Client: My target is a bacterial DUF5615 domain-containing protein: MKILIDMNLSPDWVKVFEKYDIEAVHWCNIGSPCEKDTVIMEWARDNKYIVFTHDLDFGSLLAATGMETPSVIQVRTQNILPTSIENLVIFALRQFASELDSGALVTVDKAQSRVRILPIRRD

The starting nanobody is: QVQLQESGGGLVQAGGSLRLSCAVSGIASSRLVMYWYRQAPGKQRELVAIINSQDDKLYADSAKGRFTISRDNTKNTVYLQMDNLKPEDTAVYYCNALRRGREYWGQGTQVTVSS

Structure prediction before any mutation:
Amino acid sequence: MKILIDMNLSPDWVKVFEKYDIEAVHWCNIGSPCEKDTVIMEWARDNKYIVFTHDLDFGSLLAATGMETPSVIQVRTQNILPTSIENLVIFALRQFASELDSGALVTVDKAQSRVRILPIRRD
Amino acid sequence: QVQLQESGGGLVQAGGSLRLSCAVSGIASSRLVMYWYRQAPGKQRELVAIINSQDDKLYADSAKGRFTISRDNTKNTVYLQMDNLKPEDTAVYYCNALRRGREYWGQGTQVTVSS
Repeated sequence: MKILIDMNLSPDWVKVFEKYDIEAVHWCNIGSPCEKDTVIMEWARDNKYIVFTHDLDFGSLLAATGMETPSVIQVRTQNILPTSIENLVIFALRQFASELDSGALVTVDKAQSRVRILPIRRD
Repeated sequence: QVQLQESGGGLVQAGGSLRLSCAVSGIASSRLVMYWYRQAPGKQRELVAIINSQDDKLYADSAKGRFTISRDNTKNTVYLQMDNLKPEDTAVYYCNALRRGREYWGQGTQVTVSS
């Protein structure tokens, strides 16, 4: 499992994931800080990364395009510091590992995590 | 070869305690991220507890306050201490390890909690 961390989340997440033997890279080491979400998603798909983000736009892009990959894990909490939500994120990654490997949108908040299998149905 | 062997399961009355052991061979357990899963009949396998390479511990909501994961490096063994057991805790318990993209499973140990 390989994680691409979006610009809206701290680079400190790389060290957090290392504690769980999870490979991760932050977008700041890959491309432009101002890059379009579509380019970030294409890169993640082509390199087989799961996108880790606080941004709702990745879920919307998956729904609009009907793409089967990349998988996205999306945090919906107000506090996104690693020290505050490490438990929630790691548990969601491990609980839904099979779905994330095959193509899924996982949404994480304080009350519960939800999974939607890709492709997301279009209207 | 990395191998995991669970033990310590059995029959216990509600409110009782058990300690599960996962003996690790072929590698120091401190190099592994270790997981406890459980699977009740007719249900999906669920993650119960995690101990990472720095001994940070994470728990499922169903386990918080009742279960404790720990590691003993001198015995190369990971434990799950289960207190205040309930009939809902009845399941086969599996230890699982992750290292460098490889996943290792034990064969499981049965825990049965009678009312």

Where does it sit?

Consultant: Against a largely helical patch, where target Tyr20 and Phe91 offer aromatic surface and Lys19, Asp21, Glu86 and Arg94 supply charges. All structures and binding effects here are computed, not measured. Numbering runs sequentially along each chain rather than following an antibody scheme.

Client: What does I50N/S53P do in CDR2?

Consultant: Predicted affinity decreases. Binder Ile50 rests against target Tyr20 and Phe91; polar Asn50 leaves Tyr20 and hydrogen-bonds to target Asn87. Binder Ser53 bonds to the target's Lys19 backbone, whereas proline, with no hydroxyl or backbone NH, makes no lasting contact. The pose shifts, and either mutation could be responsible.

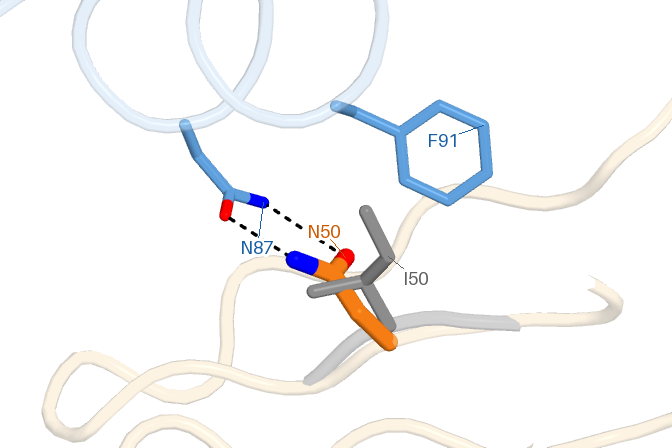
I50N near target Asn87 and Phe91, with the old binder overlaid on the new pose (old side chain gray, new orange, target blue). Here and below, any dashes link polar atoms that lie close in one sampled model; the text follows the consensus of the predictions, so the two can differ.

Client: And V33L/Q54A?

Consultant: This design is a far poorer predicted binder, with no reliable placement. In the parent sequence, Val33 in CDR1 touches target Tyr20, and Gln54 lies against target Lys19. Leucine may crowd the first contact while alanine shrinks the second.

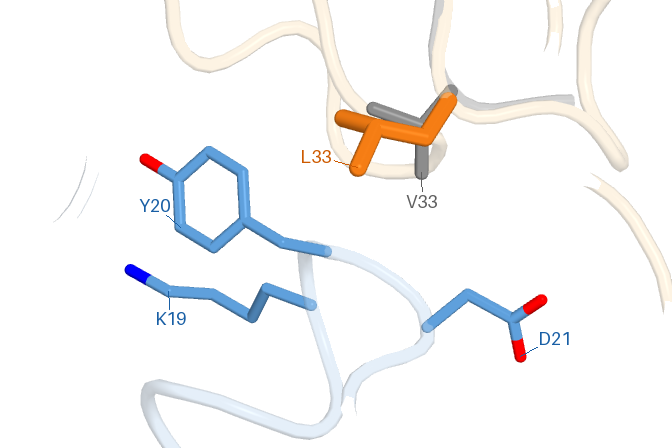
V33L overlaid on the earlier pose, with target Lys19, Tyr20 and Asp21.

Client: What about R99K/R100N in CDR3?

Consultant: The predicted effect is neutral, so the parent sequence stays. Binder residue 99 still grazes target Asp21, and residue 100 still bonds to it through the backbone, which probably explains the tolerance.

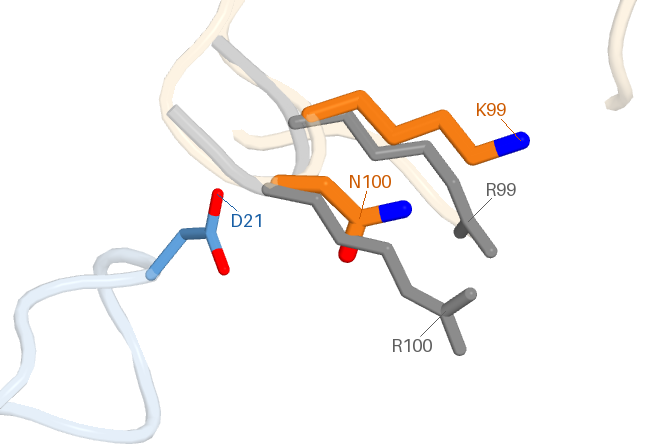
R99K/R100N beside target Asp21.

Client: How does D56S/L58Y fare?

Consultant: Predicted affinity decreases sharply, and no convincing complex emerges. Serine removes binder Asp56's salt bridge to target Lys19. Binder Leu58 nestles among target Tyr20, Asn87, Ile90 and Phe91, where tyrosine's bulk and hydroxyl may fit badly.

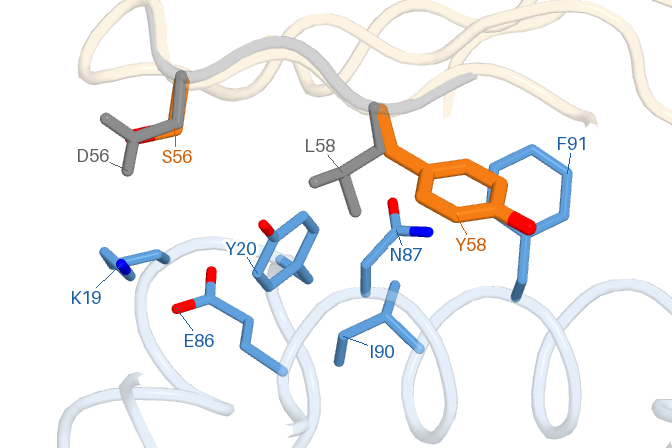
D56S/L58Y overlaid on the earlier pose, near target Lys19, Tyr20 and Phe91.

Client: And N52R/R99Y?

Consultant: The predicted effect is strongly negative, leaving the binding position uncertain. Binder Asn52 fits against target Lys19 and hydrogen-bonds to Tyr20, so arginine would bring bulk and positive charge beside a lysine. That seems the likelier cause, though Tyr99 may contribute.

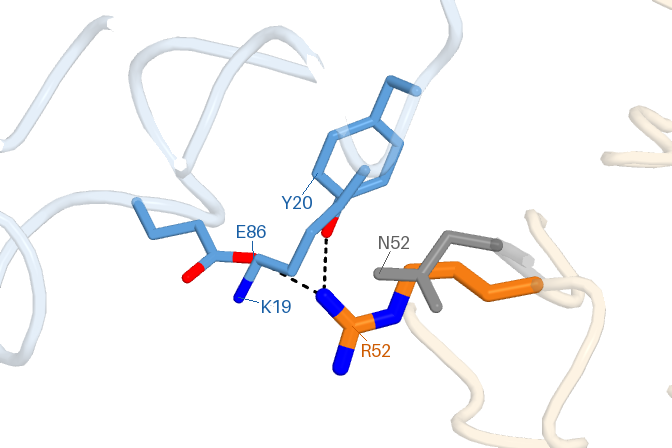
N52R with target Lys19, Tyr20 and Glu86.

Client: What happens with L58F/E103D?

Consultant: It is a better predicted binder and becomes the parent sequence. Phe58 keeps target Asn87 and Phe91 while trading Tyr20 and Ile90 for Glu86. In CDR3, the shorter Asp103 retains the salt bridge to target Arg94, which gains hydrogen bonds from binder Tyr37 and Asn96. Aspartate may position that arginine more favorably, but neither mutation is isolated.

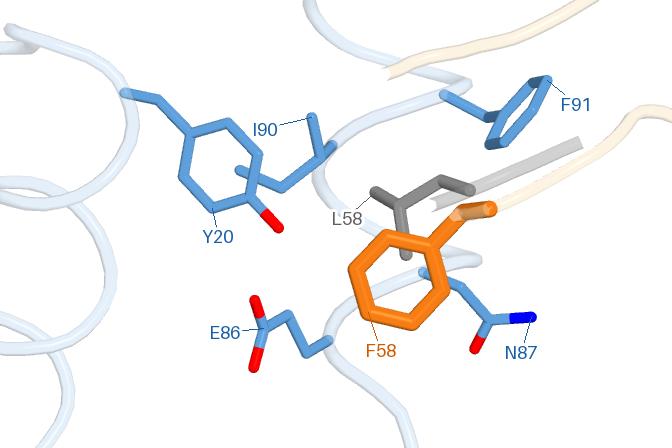
L58F among target Tyr20, Glu86, Asn87, Ile90 and Phe91.

Client: What does R99P/D103W do?

Consultant: Predicted affinity decreases greatly. Pro99 brushes target Asp21 as arginine does, but Trp103 only skims target Arg94, forfeiting the salt bridge. A large ring apparently cannot replace the charge, and proline may also constrain the loop.

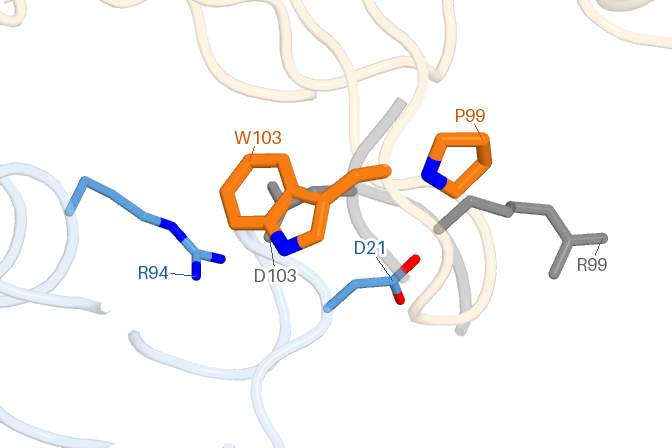
R99P/D103W with target Asp21 and Arg94.

Client: And R31E/F58L?

Consultant: Predicted affinity is about unchanged, and the parent sequence stays. Binder residue 31 makes no persistent contact either way, while Leu58 recovers target Tyr20 and Ile90. Leucine and phenylalanine look comparable here, hinting that Asp103 drives the earlier gain.

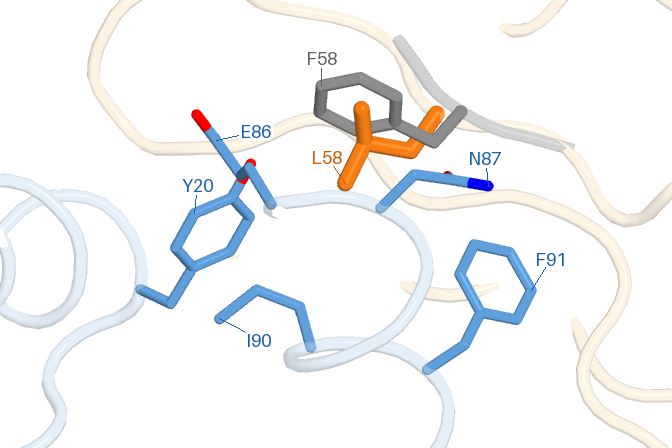
F58L near target Tyr20, Asn87, Ile90 and Phe91.

Client: How about S53R/D103E?

Consultant: This is a poorer predicted binder. Arg53 keeps a backbone bond to target Lys19 and adds a salt bridge to Asp21, while Glu103 still pairs with target Arg94. Those contacts don't explain the loss, although it fits a preference for the shorter acid at 103.

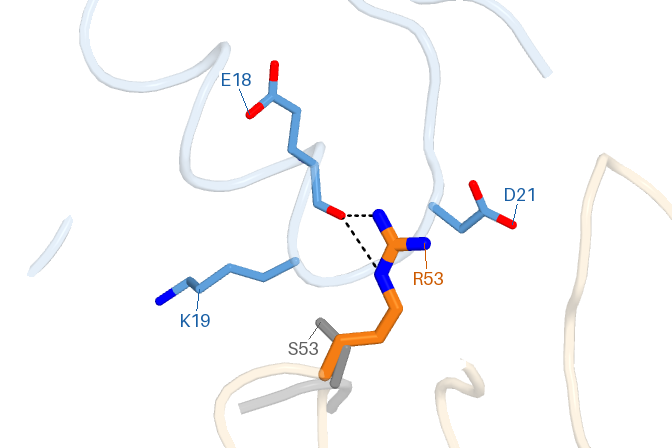
S53R beside target Glu18, Lys19 and Asp21.

Client: And V33I/F58Y?

Consultant: The predicted effect is markedly negative. Ile33 still meets target Tyr20, and Tyr58 keeps target Asn87 and Phe91, but binder Ser53 loses its bonds to target Lys19. Extra bulk at either position may displace CDR2.

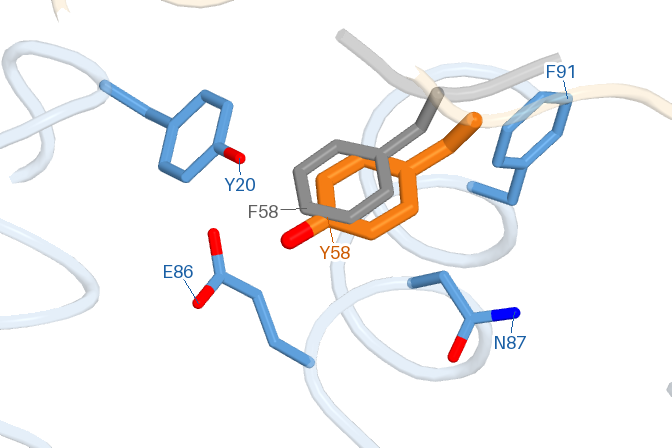
F58Y with target Tyr20, Glu86, Asn87 and Phe91.

Client: What comes of I50F/F58Q?

Consultant: It is a comparable predicted binder and is not carried forward. Phe50 extends isoleucine's contacts to target Asn87 and Ile90, while Gln58 stays against Asn87 and Phe91. A ring gained at 50 may offset the one lost at 58.

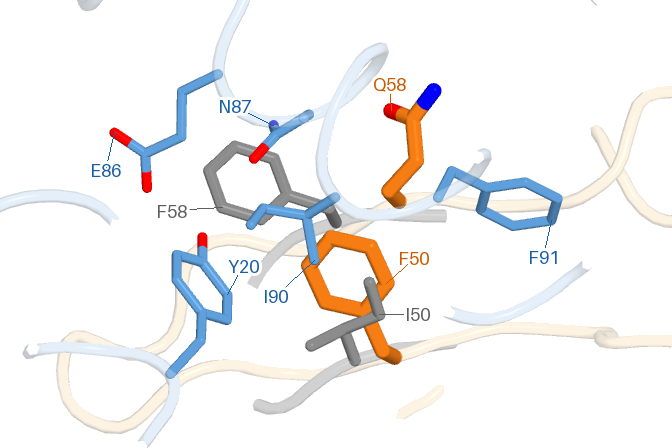
I50F/F58Q among target Tyr20, Asn87, Ile90 and Phe91.

Client: And S53D/N96S?

Consultant: Predicted affinity decreases steeply. Asp53 gives up serine's bonds to target Lys19, and binder Asp56 loses its salt bridge there. Ser96 drops asparagine's hydrogen bond to target Arg94. Serine may be too short, and target Asp21 may repel the new acid.

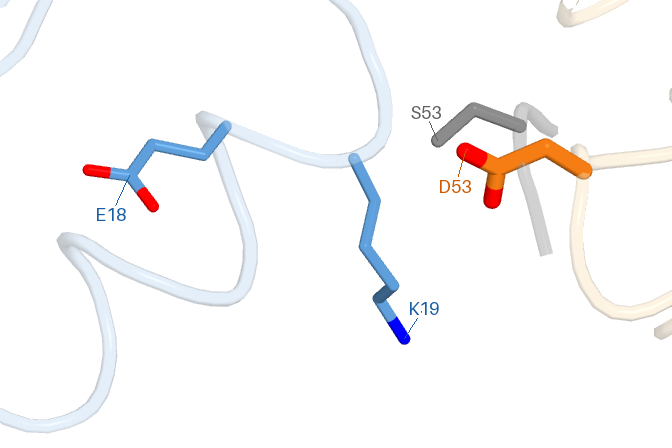
S53D beside target Glu18 and Lys19.

Client: What about R100K/D103G?

Consultant: That design is a much poorer predicted binder. Lys100 preserves the backbone bond to target Asp21, but Gly103 has no side chain to pair with target Arg94. The missing salt bridge is the likely cause.

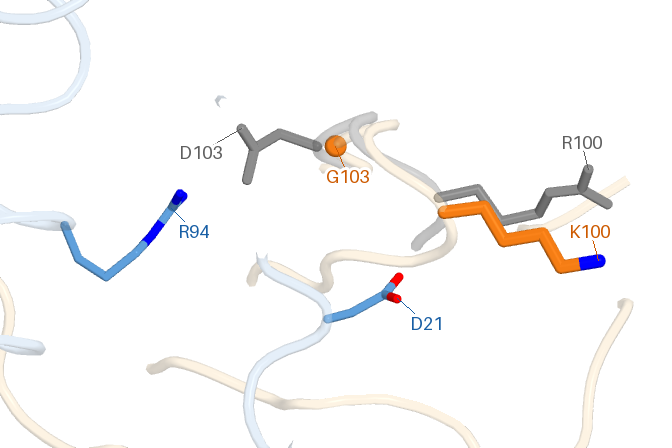
R100K/D103G with target Asp21 and Arg94.

Client: How does S53K/Q54E fare?

Consultant: The predicted effect is positive, and both mutations enter the parent sequence. Lys53 exchanges serine's bonds to target Lys19 for a salt bridge with Asp21. Glu54 turns glutamine's simple contact with Lys19 into a salt bridge, taking over from binder Asp56. The gain plausibly comes from matching the target's neighboring opposite charges.

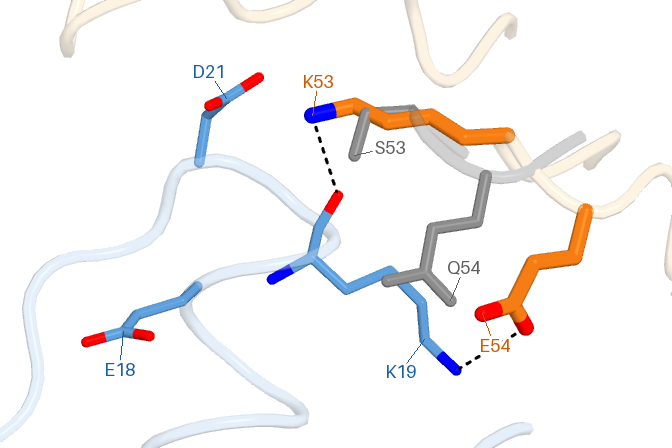
S53K/Q54E near target Glu18, Lys19 and Asp21.

Client: And M34I/L98Y?

Consultant: Predicted affinity increases, making this the parent sequence. In CDR3, Leu98 touches target Asp21 and Arg94; Tyr98 lies against Ile22 and Arg94 and hydrogen-bonds to the target's Met1 backbone. A ring with a polar tip seems to suit this mixed surface. Binder residue 34 makes no lasting target contact either way, but could act indirectly.

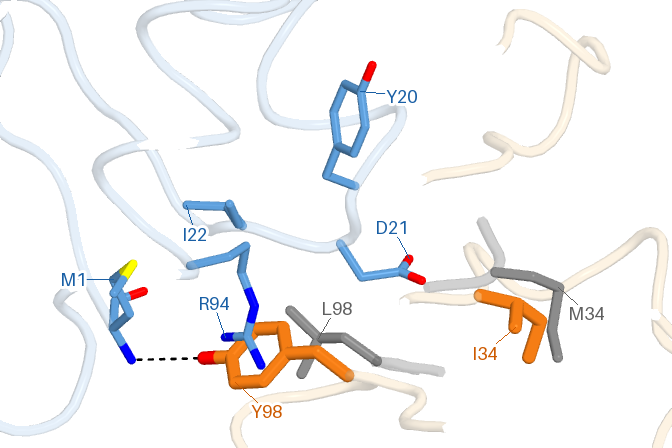
M34I/L98Y with target Met1, Asp21, Ile22 and Arg94.

Client: What does F58Q/Y98R do?

Consultant: The predicted effect is strongly negative. Arg98 loses target Met1 and Ile22 and puts positive charge beside Arg94. Gln58 leaves target Phe91 and hydrogen-bonds to Glu86 and Asn87, while binder Glu54 loses its salt bridge. Repulsion probably contributes, and Gln58 has no Phe50 here to compensate.

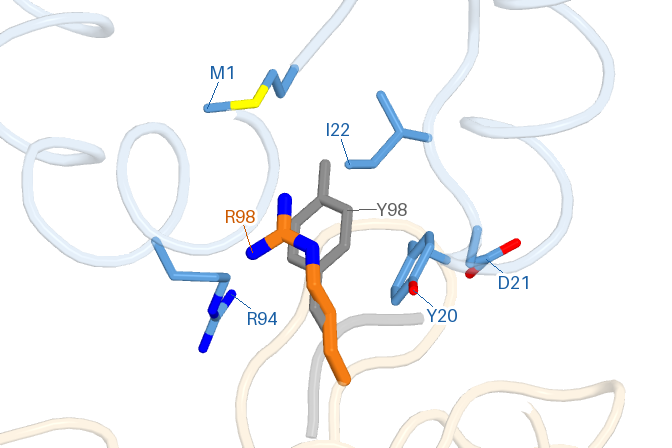
Y98R near target Met1, Ile22 and Arg94.

Client: Which design is best overall?

Consultant: The one carrying M34I/S53K/Q54E/L58F/L98Y/E103D, a far better predicted binder than the start, with a confidently modelled interface: QVQLQESGGGLVQAGGSLRLSCAVSGIASSRLVIYWYRQAPGKQRELVAIINKEDDKFYADSAKGRFTISRDNTKNTVYLQMDNLKPEDTAVYYCNAYRRGRDYWGQGTQVTVSS

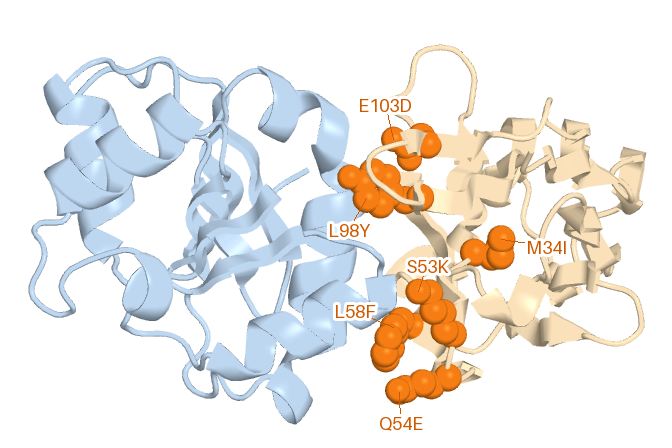
The final complex, with the target pale blue, the binder pale orange and mutated side chains as orange spheres.

Client: So what does this target want from a binder?

Consultant: The predictions favor surrounding target Arg94 with an acid at binder position 103, probably best as aspartate, a hydrogen-bonding Asn96, and aromatic Tyr35 and Tyr98. They favor binder Lys53 and Glu54 together, opposite target Asp21 and Lys19. Target Phe91 suits hydrophobic cover from binder Leu47, Ile50 and phenylalanine or leucine at 58, while target Tyr20 suits the binder's compact Val33 and Asn52.

Designs fare poorly in the predictions when they remove the acid at 103, enlarge residue 33, or carry tyrosine at 58, arginine at 52 or 98, or proline or aspartate at 53. Because the mutations come in pairs, each single-position preference remains an inference.